# Questions about a minibinder for B1L550

The binder covers one face of a helix on its target, the protein with UniProt accession B1L550, along with a strand edge and neighbouring loops. This surface mixes exposed hydrophobic side chains with many charged ones, mostly acidic.

Target sequence: MRLPEELLERARDIHSEAPSHRIKLDRVGSFGLKVPVEFKGFLLLAEADVWVSLPEGRRGVDLSRQVEAIYELSNPPKDPFSLCREAAISLLEKLNYADSSGVSIRFDAPLQDGESLKYYGVEISSIASDEIINKIRVEILGMTACPCTAELIRAYKSSEIAATHTQRSLGILEVSTKAEHPDPDKLASIIERAMSSPLRTYTKRPDEGGLVIRSLSNARLAEDVVREMIHLFLEEFGHLPEDTHILAAVRSMESVHMHDIYAERSFSLDEIRKEISSH

The 98-residue starting binder: SEEELERLADEFRELAERLGYDEIEVTREGNRFTVEAERNGVRIRITVTRDGEEIRVTVEIEKDGRRIRFLYVFTSPEKLEKILKEIERIIRLFFEEE

Structure prediction before any mutation:
């Protein structure tokens, strides 16, 4: 049902009024929008949030304009990183009363896994004001093997027997930078290479055996997985601005424990380079 | 090299031309160049620096007293075409409001 348009002439424009309490708001927006994106030839359904700041003197945000802005840019479907950055800028331009805007986009990214695919989590955001801050978080599962148990078993049965507990571990890299978003596949690769072994969608027996042997040969503490992620990140992304901020973390779902183990380090590029070079 | 920097400068001059800018000013200082132009109240300034294999592109867009600045940093020449297309799309957002 459509209401008569004549009512628009009699209704107040609530959004343009001053509020009773003149308090600015940091984020006013539409969250959980479904948007199509194209990522490396795949058409994916993503979830997006869009927002702007709201000055103290304006009662409301033109929410339909916010939603329209991102949907206009998402048709036809395009690269989610370009969409994220372009939408953030478009929101700031279209909603001229705002001091800042933001867009976040979440999707599961396909990754080649032999002749099949596996998926990892990606969340990106862009915050626009007089500058653009781009953030990406990548989460991917890998396999870790405990080096402490491996050493104990080696001492018990000699070097001819290699065994330890293995488990799934979630690796996390989060990057906040003034430069464009880093390639998520490179971030996922860094996480997987830091683990004892990657996880596969499926394996046949000869391949499964090789995967287990690889993990035992690369047994690592969660702490050392994080350190390796940082080392590999610096090799690949050391060119980003010095004030780029990184979080590297691992959550290990230990197979012999009732609880998870967690390790994390956050830093700026400038900070970590000074720390490493002092050794 | 100077030849590689000149090719980059030509790419960004052509980008400004495709956007309809007529008076495009390109200034050069060593391994860096700046493209400046204004059309219909939309001022752009694109600064490109080449340091070895690293290319840094800073884009500043000014309209109605508001300035927005964003940055690209890359080493792979394959990324240049994608970045140029994105910069062009972003700048075009400012003309559709006129």
């Amino acid at each position: 049902m459509r209401l008569p348009e004549e009512l628009l002439e009699r209704a107040r424009d609530i959004h343009s009024e001053a509020p009773s309490h003149r308090i600015k708001l940091d984020r006013v927006g539409s969250f959980g929008l479904k948007v199509p994106v194209e990522f490396k030839g795949f058409l994916l359904l993503a979830e997006a949030d869009v927002w702007v700041s709201l000055p103290e003197g304006r009662r409301g945000v033109d929410l339909s304009r916010q939603v329209e802005a991102i949907y206009e840019l998402s048709n036809p479907p395009k690269d989610p990183f370009s969409l994220c950055r372009e939408a953030a800028i478009s929101l700031l331009e279209k909603l001229n009363y705002a001091d800042s805007s933001g867009v976040s986009i979440r999707f599961d990214a396909p990754l080649q896994d032999g002749e099949s695919l596996k998926y990892y989590g990606v969340e990106i955001s862009s915050i626009a004001s007089d500058e653009i801050i781009n953030k990406i978080r990548v989460e991917i599962l890998g396999m870790t093997a405990c080096p402490c148990t491996a050493e104990l078993i080696r001492a018990y049965k000699s070097s001819e027997i290699a065994a330890t507990h293995t488990q799934r571990s979630l690796g996390i890299l989060e990057v906040s930078t003034k430069a464009e978003h880093p390639d998520p596949d490179k971030l996922a690769s860094i996480i997987e290479r830091a683990m004892s072994s990657p996880l596969r969608t499926y394996t046949k027996r000869p391949d499964e055996g090789g995967l287990v042997i690889r993990s035992l040969s690369n047994a690592r503490l969660a702490e050392d997985v994080v350190r390796e992620m940082i080392h590999l990140f610096l090799e690949e992304f050391g060119h980003l601005p010095e004030d780029t901020h990184i979080l590297a973390a691992v959550r290990s779902m230990e197979s012999v424990h009732m609880h998870d183990i967690y390790a994390e380090r956050s830093f700026s590029l400038d900070e970590i380079r000074k720390e490493i070079s002092s050794h | 090299s100077e030849e590689e920097l000149e090719r980059l400068a030509d790419e960004f001059r052509e980008l400004a031309e495709r956007l309809g800018y007529d008076e495009i000013e390109v200034t050069r200082e060593g391994n860096r160049f700046t493209v400046e132009a204004e059309r219909n109240g939309v001022r752009i300034r694109i600064t490109v620096t080449r340091d070895g294999e690293e290319i840094r592109v800073t884009v500043e867009i000014e309209k109605d007293g508001r300035r927005i600045r964003f940055l690209y940093v890359f080493t792979s020449p394959e990324k240049l075409e994608k970045i140029l297309k994105e910069i062009e799309r972003i700048i075009r957002l400012f003309f559709e409001e006129e």

All structures and effects on binding here are computer predictions, not measurements.

At the start, the binder's fifth strand makes backbone hydrogen bonds with target D130, I132 and E180, while its second helix lies against target S82, E86, I89 and E93. Each candidate makes changes to the working design, meaning the best binder so far, and is compared with it.

## The binder helix facing the target

What happens with F to W at position 94 and F to L at position 95?

The pair gives a slight predicted loss and is dropped. In the binder's second helix, W94 rests against target I89 and E93 as F94 does, and position 95 has no lasting contact either way. Binder I68 trades target L92 and I132 for I89, and binder L93 leaves target S90. The larger tryptophan may disturb the nearby fit.

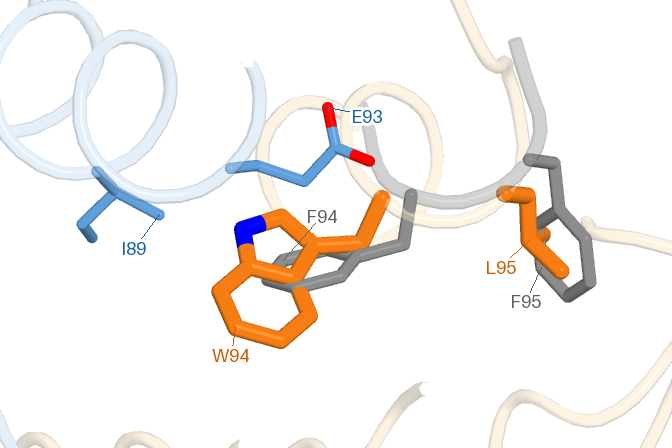
F to W at position 94 and F to L at position 95, with old side chains gray, new ones orange, and target I89 and E93 blue. These views use one predicted model apiece and draw its polar contacts as dashes; some don't hold up in repeat predictions, and the text doesn't count them.

What about F to L at position 95 alone?

This candidate is predicted to bind better and becomes the working design. Neither side chain holds onto the target, but binder I68 moves from target L92 to I89, and binder E86 settles against target E86. The smaller leucine may help indirectly by altering how the helix sits. The comparison also points to W94 as the liability in the previous pair.

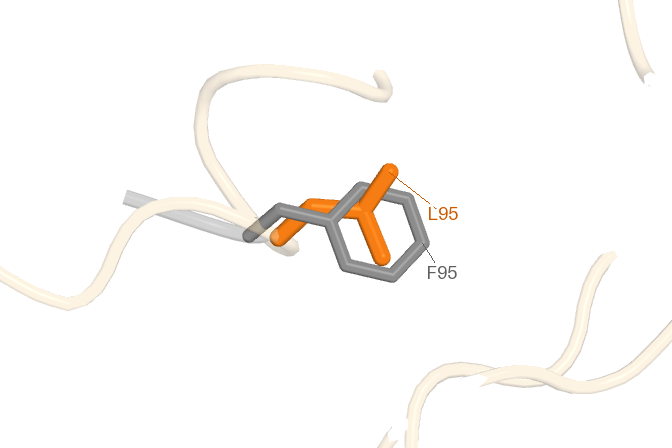
F to L at position 95, with no target residue near enough to draw.

## The supporting strands, loops and tail

How does V to I at position 35 fare with E to R at position 98?

It ranks about level, so neither change is kept. Position 35, in the second strand, makes no steady target contact. At the binder's tail, where E98 has no partner, R98 forms a salt bridge with target E72 but also lies against the positive target K94. Attraction and repulsion may cancel, and binder I68 also loses target I89.

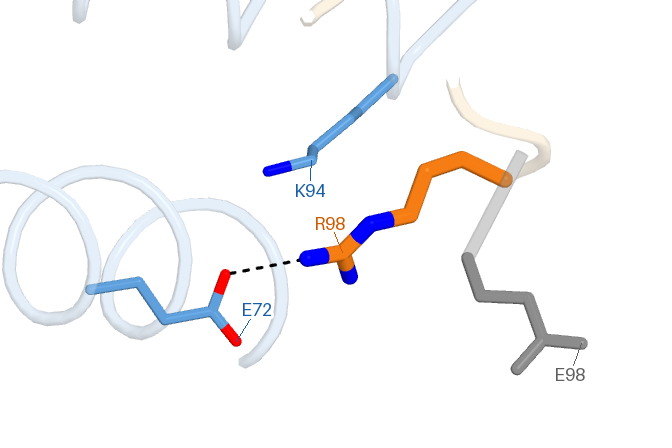
E to R at position 98, beside target E72 and K94.

Does V to I at position 42 matter?

Predicted binding is essentially unchanged, and valine stays. The change adds one carbon to a third-strand side chain that engages the target in neither form. Binder I68 loses its contact with target I132 at no apparent cost.

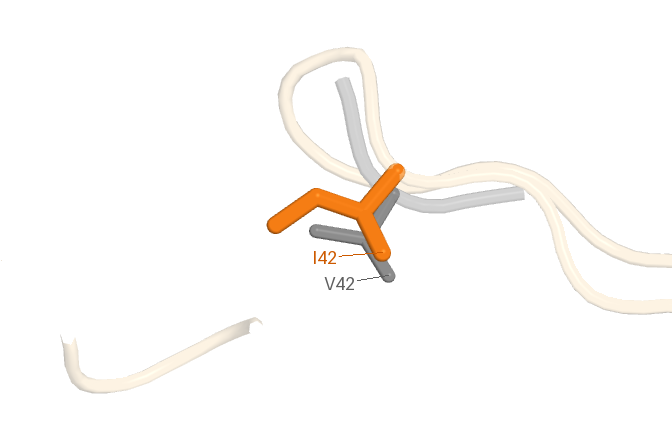
V to I at position 42, with no target residue within drawing range.

What follows from T to V at position 27 and T to I at position 34?

A large predicted loss follows, and both are discarded. These threonines, in the first and second strands, have no stable target contacts, and the contacts of their replacements are unknown. Exchanging polar side chains for hydrophobic ones might affect the fold or its placement, but neither change can be singled out.

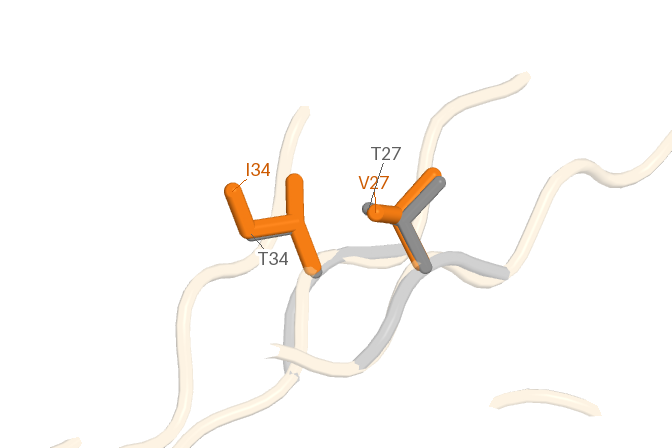
T to V at position 27 and T to I at position 34, with the old binder overlaid on the new pose and no target residue nearby.

What comes of Y to F at position 21, G to D at position 30 and N to G at position 31?

The ranking hardly moves, and the working design stands. All are loop positions without a steady target partner before or after. Binder R69 adds packing against target E131, but removing a hydroxyl and shifting a flexible glycine appear neutral as a set.

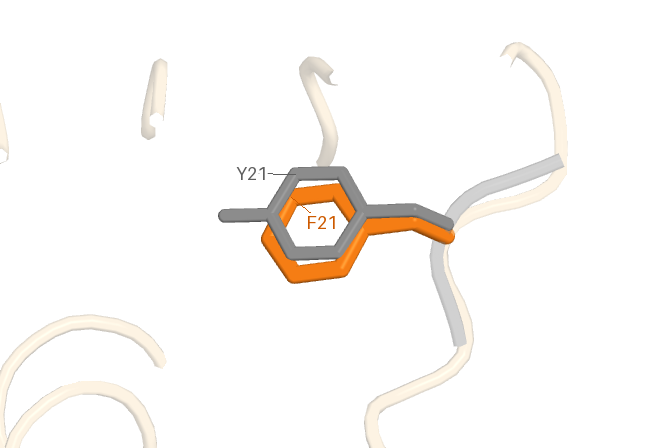
Y to F at position 21, with no target residue close enough to show.

And R to K at position 39, N to D at position 40 and V to K at position 42?

They are expected to make little difference and are not carried forward. These positions, spanning the second and third strands, remain off the interface. Binder I68 gains target L92, and binder L93 gains target L73 and E86, while binder R66, I68 and F70 lose packing against target L92, I132 and I89, respectively. These shifts may offset one another.

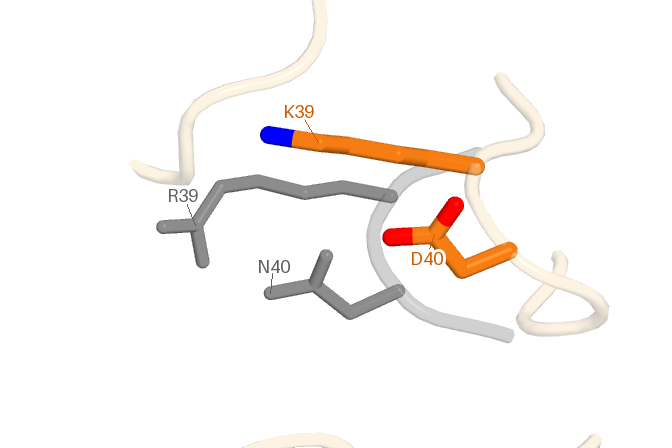
R to K at position 39 and N to D at position 40, with no target residue in range.

What does V to I at position 57 do alongside E to R at position 98?

The result is a predicted gain, and both changes enter the working design. Here binder R98 forms a salt bridge with target E93, giving the tail a partner that E98 lacks. Position 57, in the fourth strand, has no steady target contact, though isoleucine might fill the binder's interior better. Credit cannot be divided, especially as the earlier R98 candidate, with a different partner, ranks level.

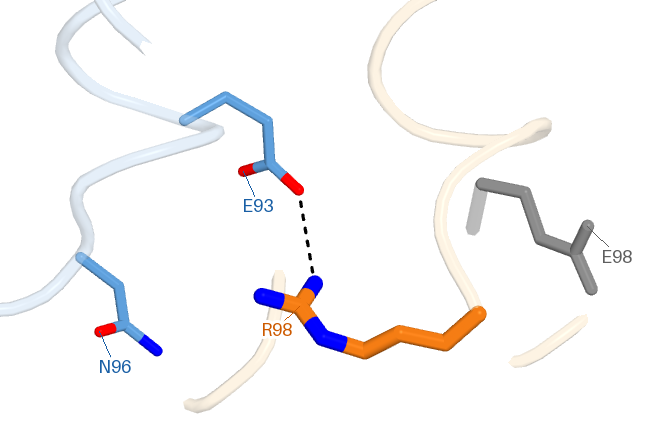
E to R at position 98 near target E93 and N96, with the old binder superimposed on the new pose.

How do I to V at position 57, K to E at position 85 and R to E at position 98 compare?

This candidate ranks lower and is set aside. The tail loses its salt bridge, as glutamate cannot pair in that way with the acidic target E93. Binder R66 also loses a hydrogen bond to the backbone of target L92. Neither position 57 nor helix position 85 engages the target before or after.

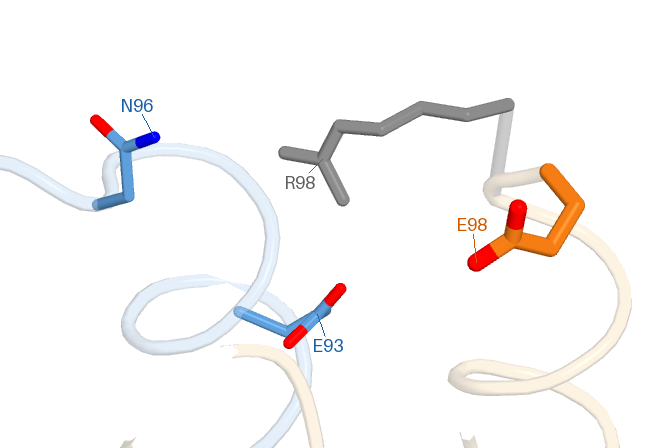
R to E at position 98, with target E93 and N96.

What if L to I at position 8 accompanies I to V at position 57 and R to E at position 98?

The combination is expected to hurt and is not kept. Position 8, in the first helix, stays off the interface, as does 57. The tail's bridge to target E93 disappears, and binder V73 leaves target H239. New contacts from binder E54 and R56 to target H239, and from binder E97 to target R65, apparently do not compensate.

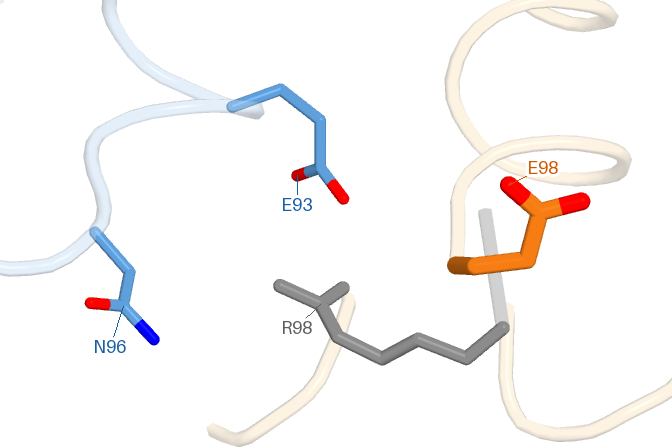
Target E93 and N96 beside R to E at position 98.

What is the effect of T to D at position 75 with I to V at position 57 and R to E at position 98?

It is another predicted loss, leaving the working design as it is. Loop position 75 finds no steady partner as either residue. The only contact lost is the tail's bridge to target E93, which suggests that it matters, although the other changes may contribute.

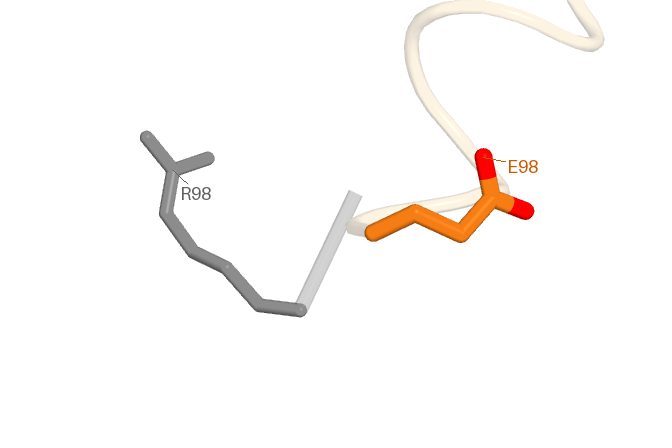
R to E at position 98, with the old binder aligned to the new pose and no target residue near enough to draw.

## The contact strand and its neighbours

Where do T to E at position 49 and F to I at position 74 leave the binder?

It ranks about the same, and neither is adopted. Third-strand position 49 has no regular target contact. In the fifth strand, F74 only grazes target E180, and the smaller isoleucine gives that up. Binder K79 loses a salt bridge to target E180, perhaps balanced by binder E54, R56 and T75 reaching target H239.

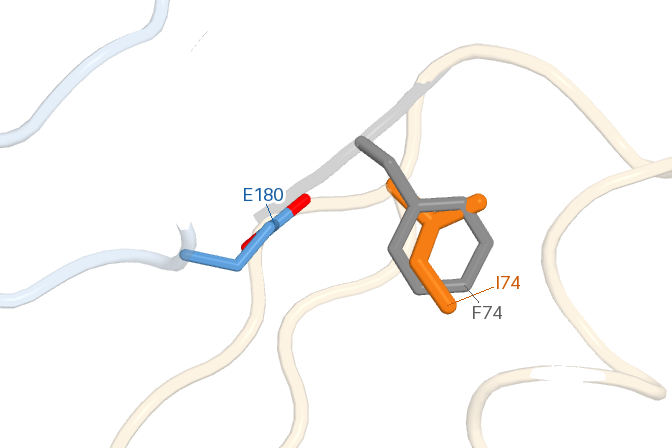
F to I at position 74, near target E180.

How about R to E at position 92 with I to V at position 57 and R to E at position 98?

This candidate is predicted to bind worse and is dropped. Position 57 and helix position 92 lack steady target contacts in either form. Binder E98 pairs with target R65 in place of the arginine's bridge to target E93, so salt bridges may not be interchangeable here. Binder R66 also loses its hydrogen bond to target L92, and binder K79 its bridge to target E180.

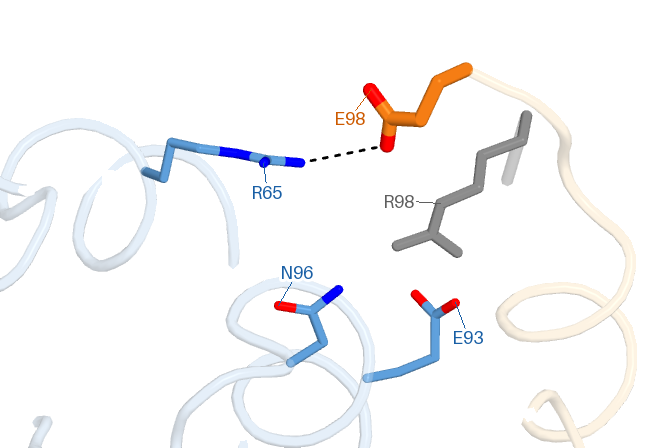
R to E at position 98, with target R65, E93 and N96.

What results from E to T at position 60, L to M at position 71, F to I at position 74 and I to Y at position 83?

Together they bring a slight predicted gain and are kept. Binder L71 lies against target K178 and A179 and shares a backbone hydrogen bond with target E180. The longer, flexible M71 keeps only K178 of these and reaches target P241. On the binder helix, Y83 rests against target E180, which I83 merely brushes, while I74 gives up its position's faint contact there. Fourth-strand position 60 stays off the interface.

Elsewhere, binder R67 bridges to target D130 and binder T75 meets target H239, while binder K79 loses target E180. Wider coverage of these target loops may explain the gain, but no single change is isolated.

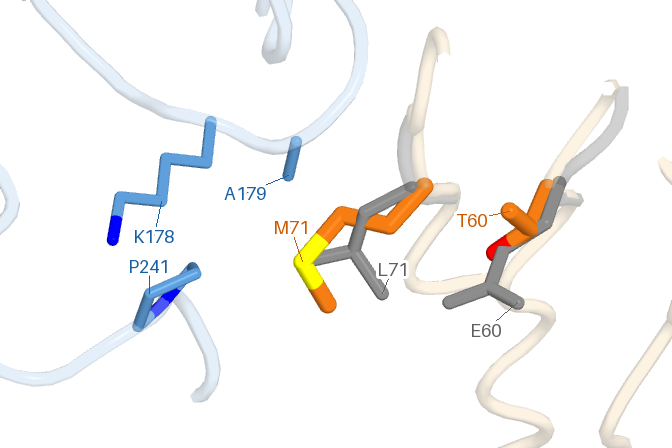
L to M at position 71 and E to T at position 60, with target K178, A179 and P241.

## The whole interface

That candidate is the best overall and is predicted to bind far better than the start. It carries I57, T60, M71, I74, Y83, L95 and R98.

Its sequence: SEEELERLADEFRELAERLGYDEIEVTREGNRFTVEAERNGVRIRITVTRDGEEIRITVTIEKDGRRIRFMYVITSPEKLEKYLKEIERIIRLFLEER

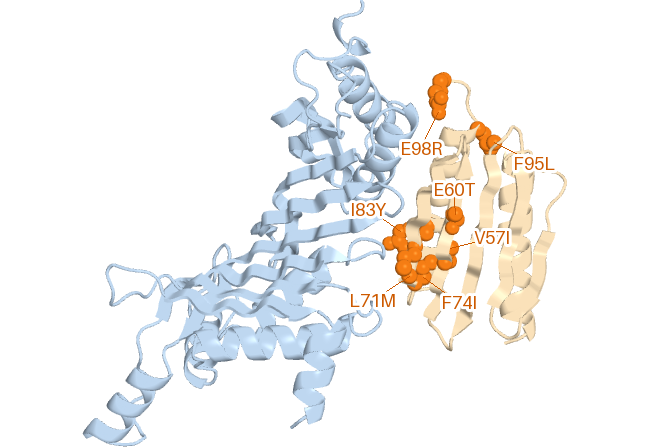
The final complex, with the target pale blue, the binder pale orange and side chains that differ from the start as orange spheres.

The predictions favor a binder strand that hydrogen bonds through R69 and V73 to target D130, I132 and E180, with hydrophobic binder I68, F70, I90 and F94 around target I89. Charges border this patch: binder K63, R67, R69, K82 and R89 meet acidic target residues, and binder E86 meets target R85. Binder R56 and R66 bond to the target backbone. Most of these positions go unvaried, so their needs are inferred from modelled contacts.

Among the changes, the predictions favor leucine at 95, isoleucine at 57 together with an arginine at 98 that reaches target E93, and, slightly, the set containing M71 and Y83. They argue against tryptophan at 94, returning to V57 with E98, and making positions 27 and 34 hydrophobic together.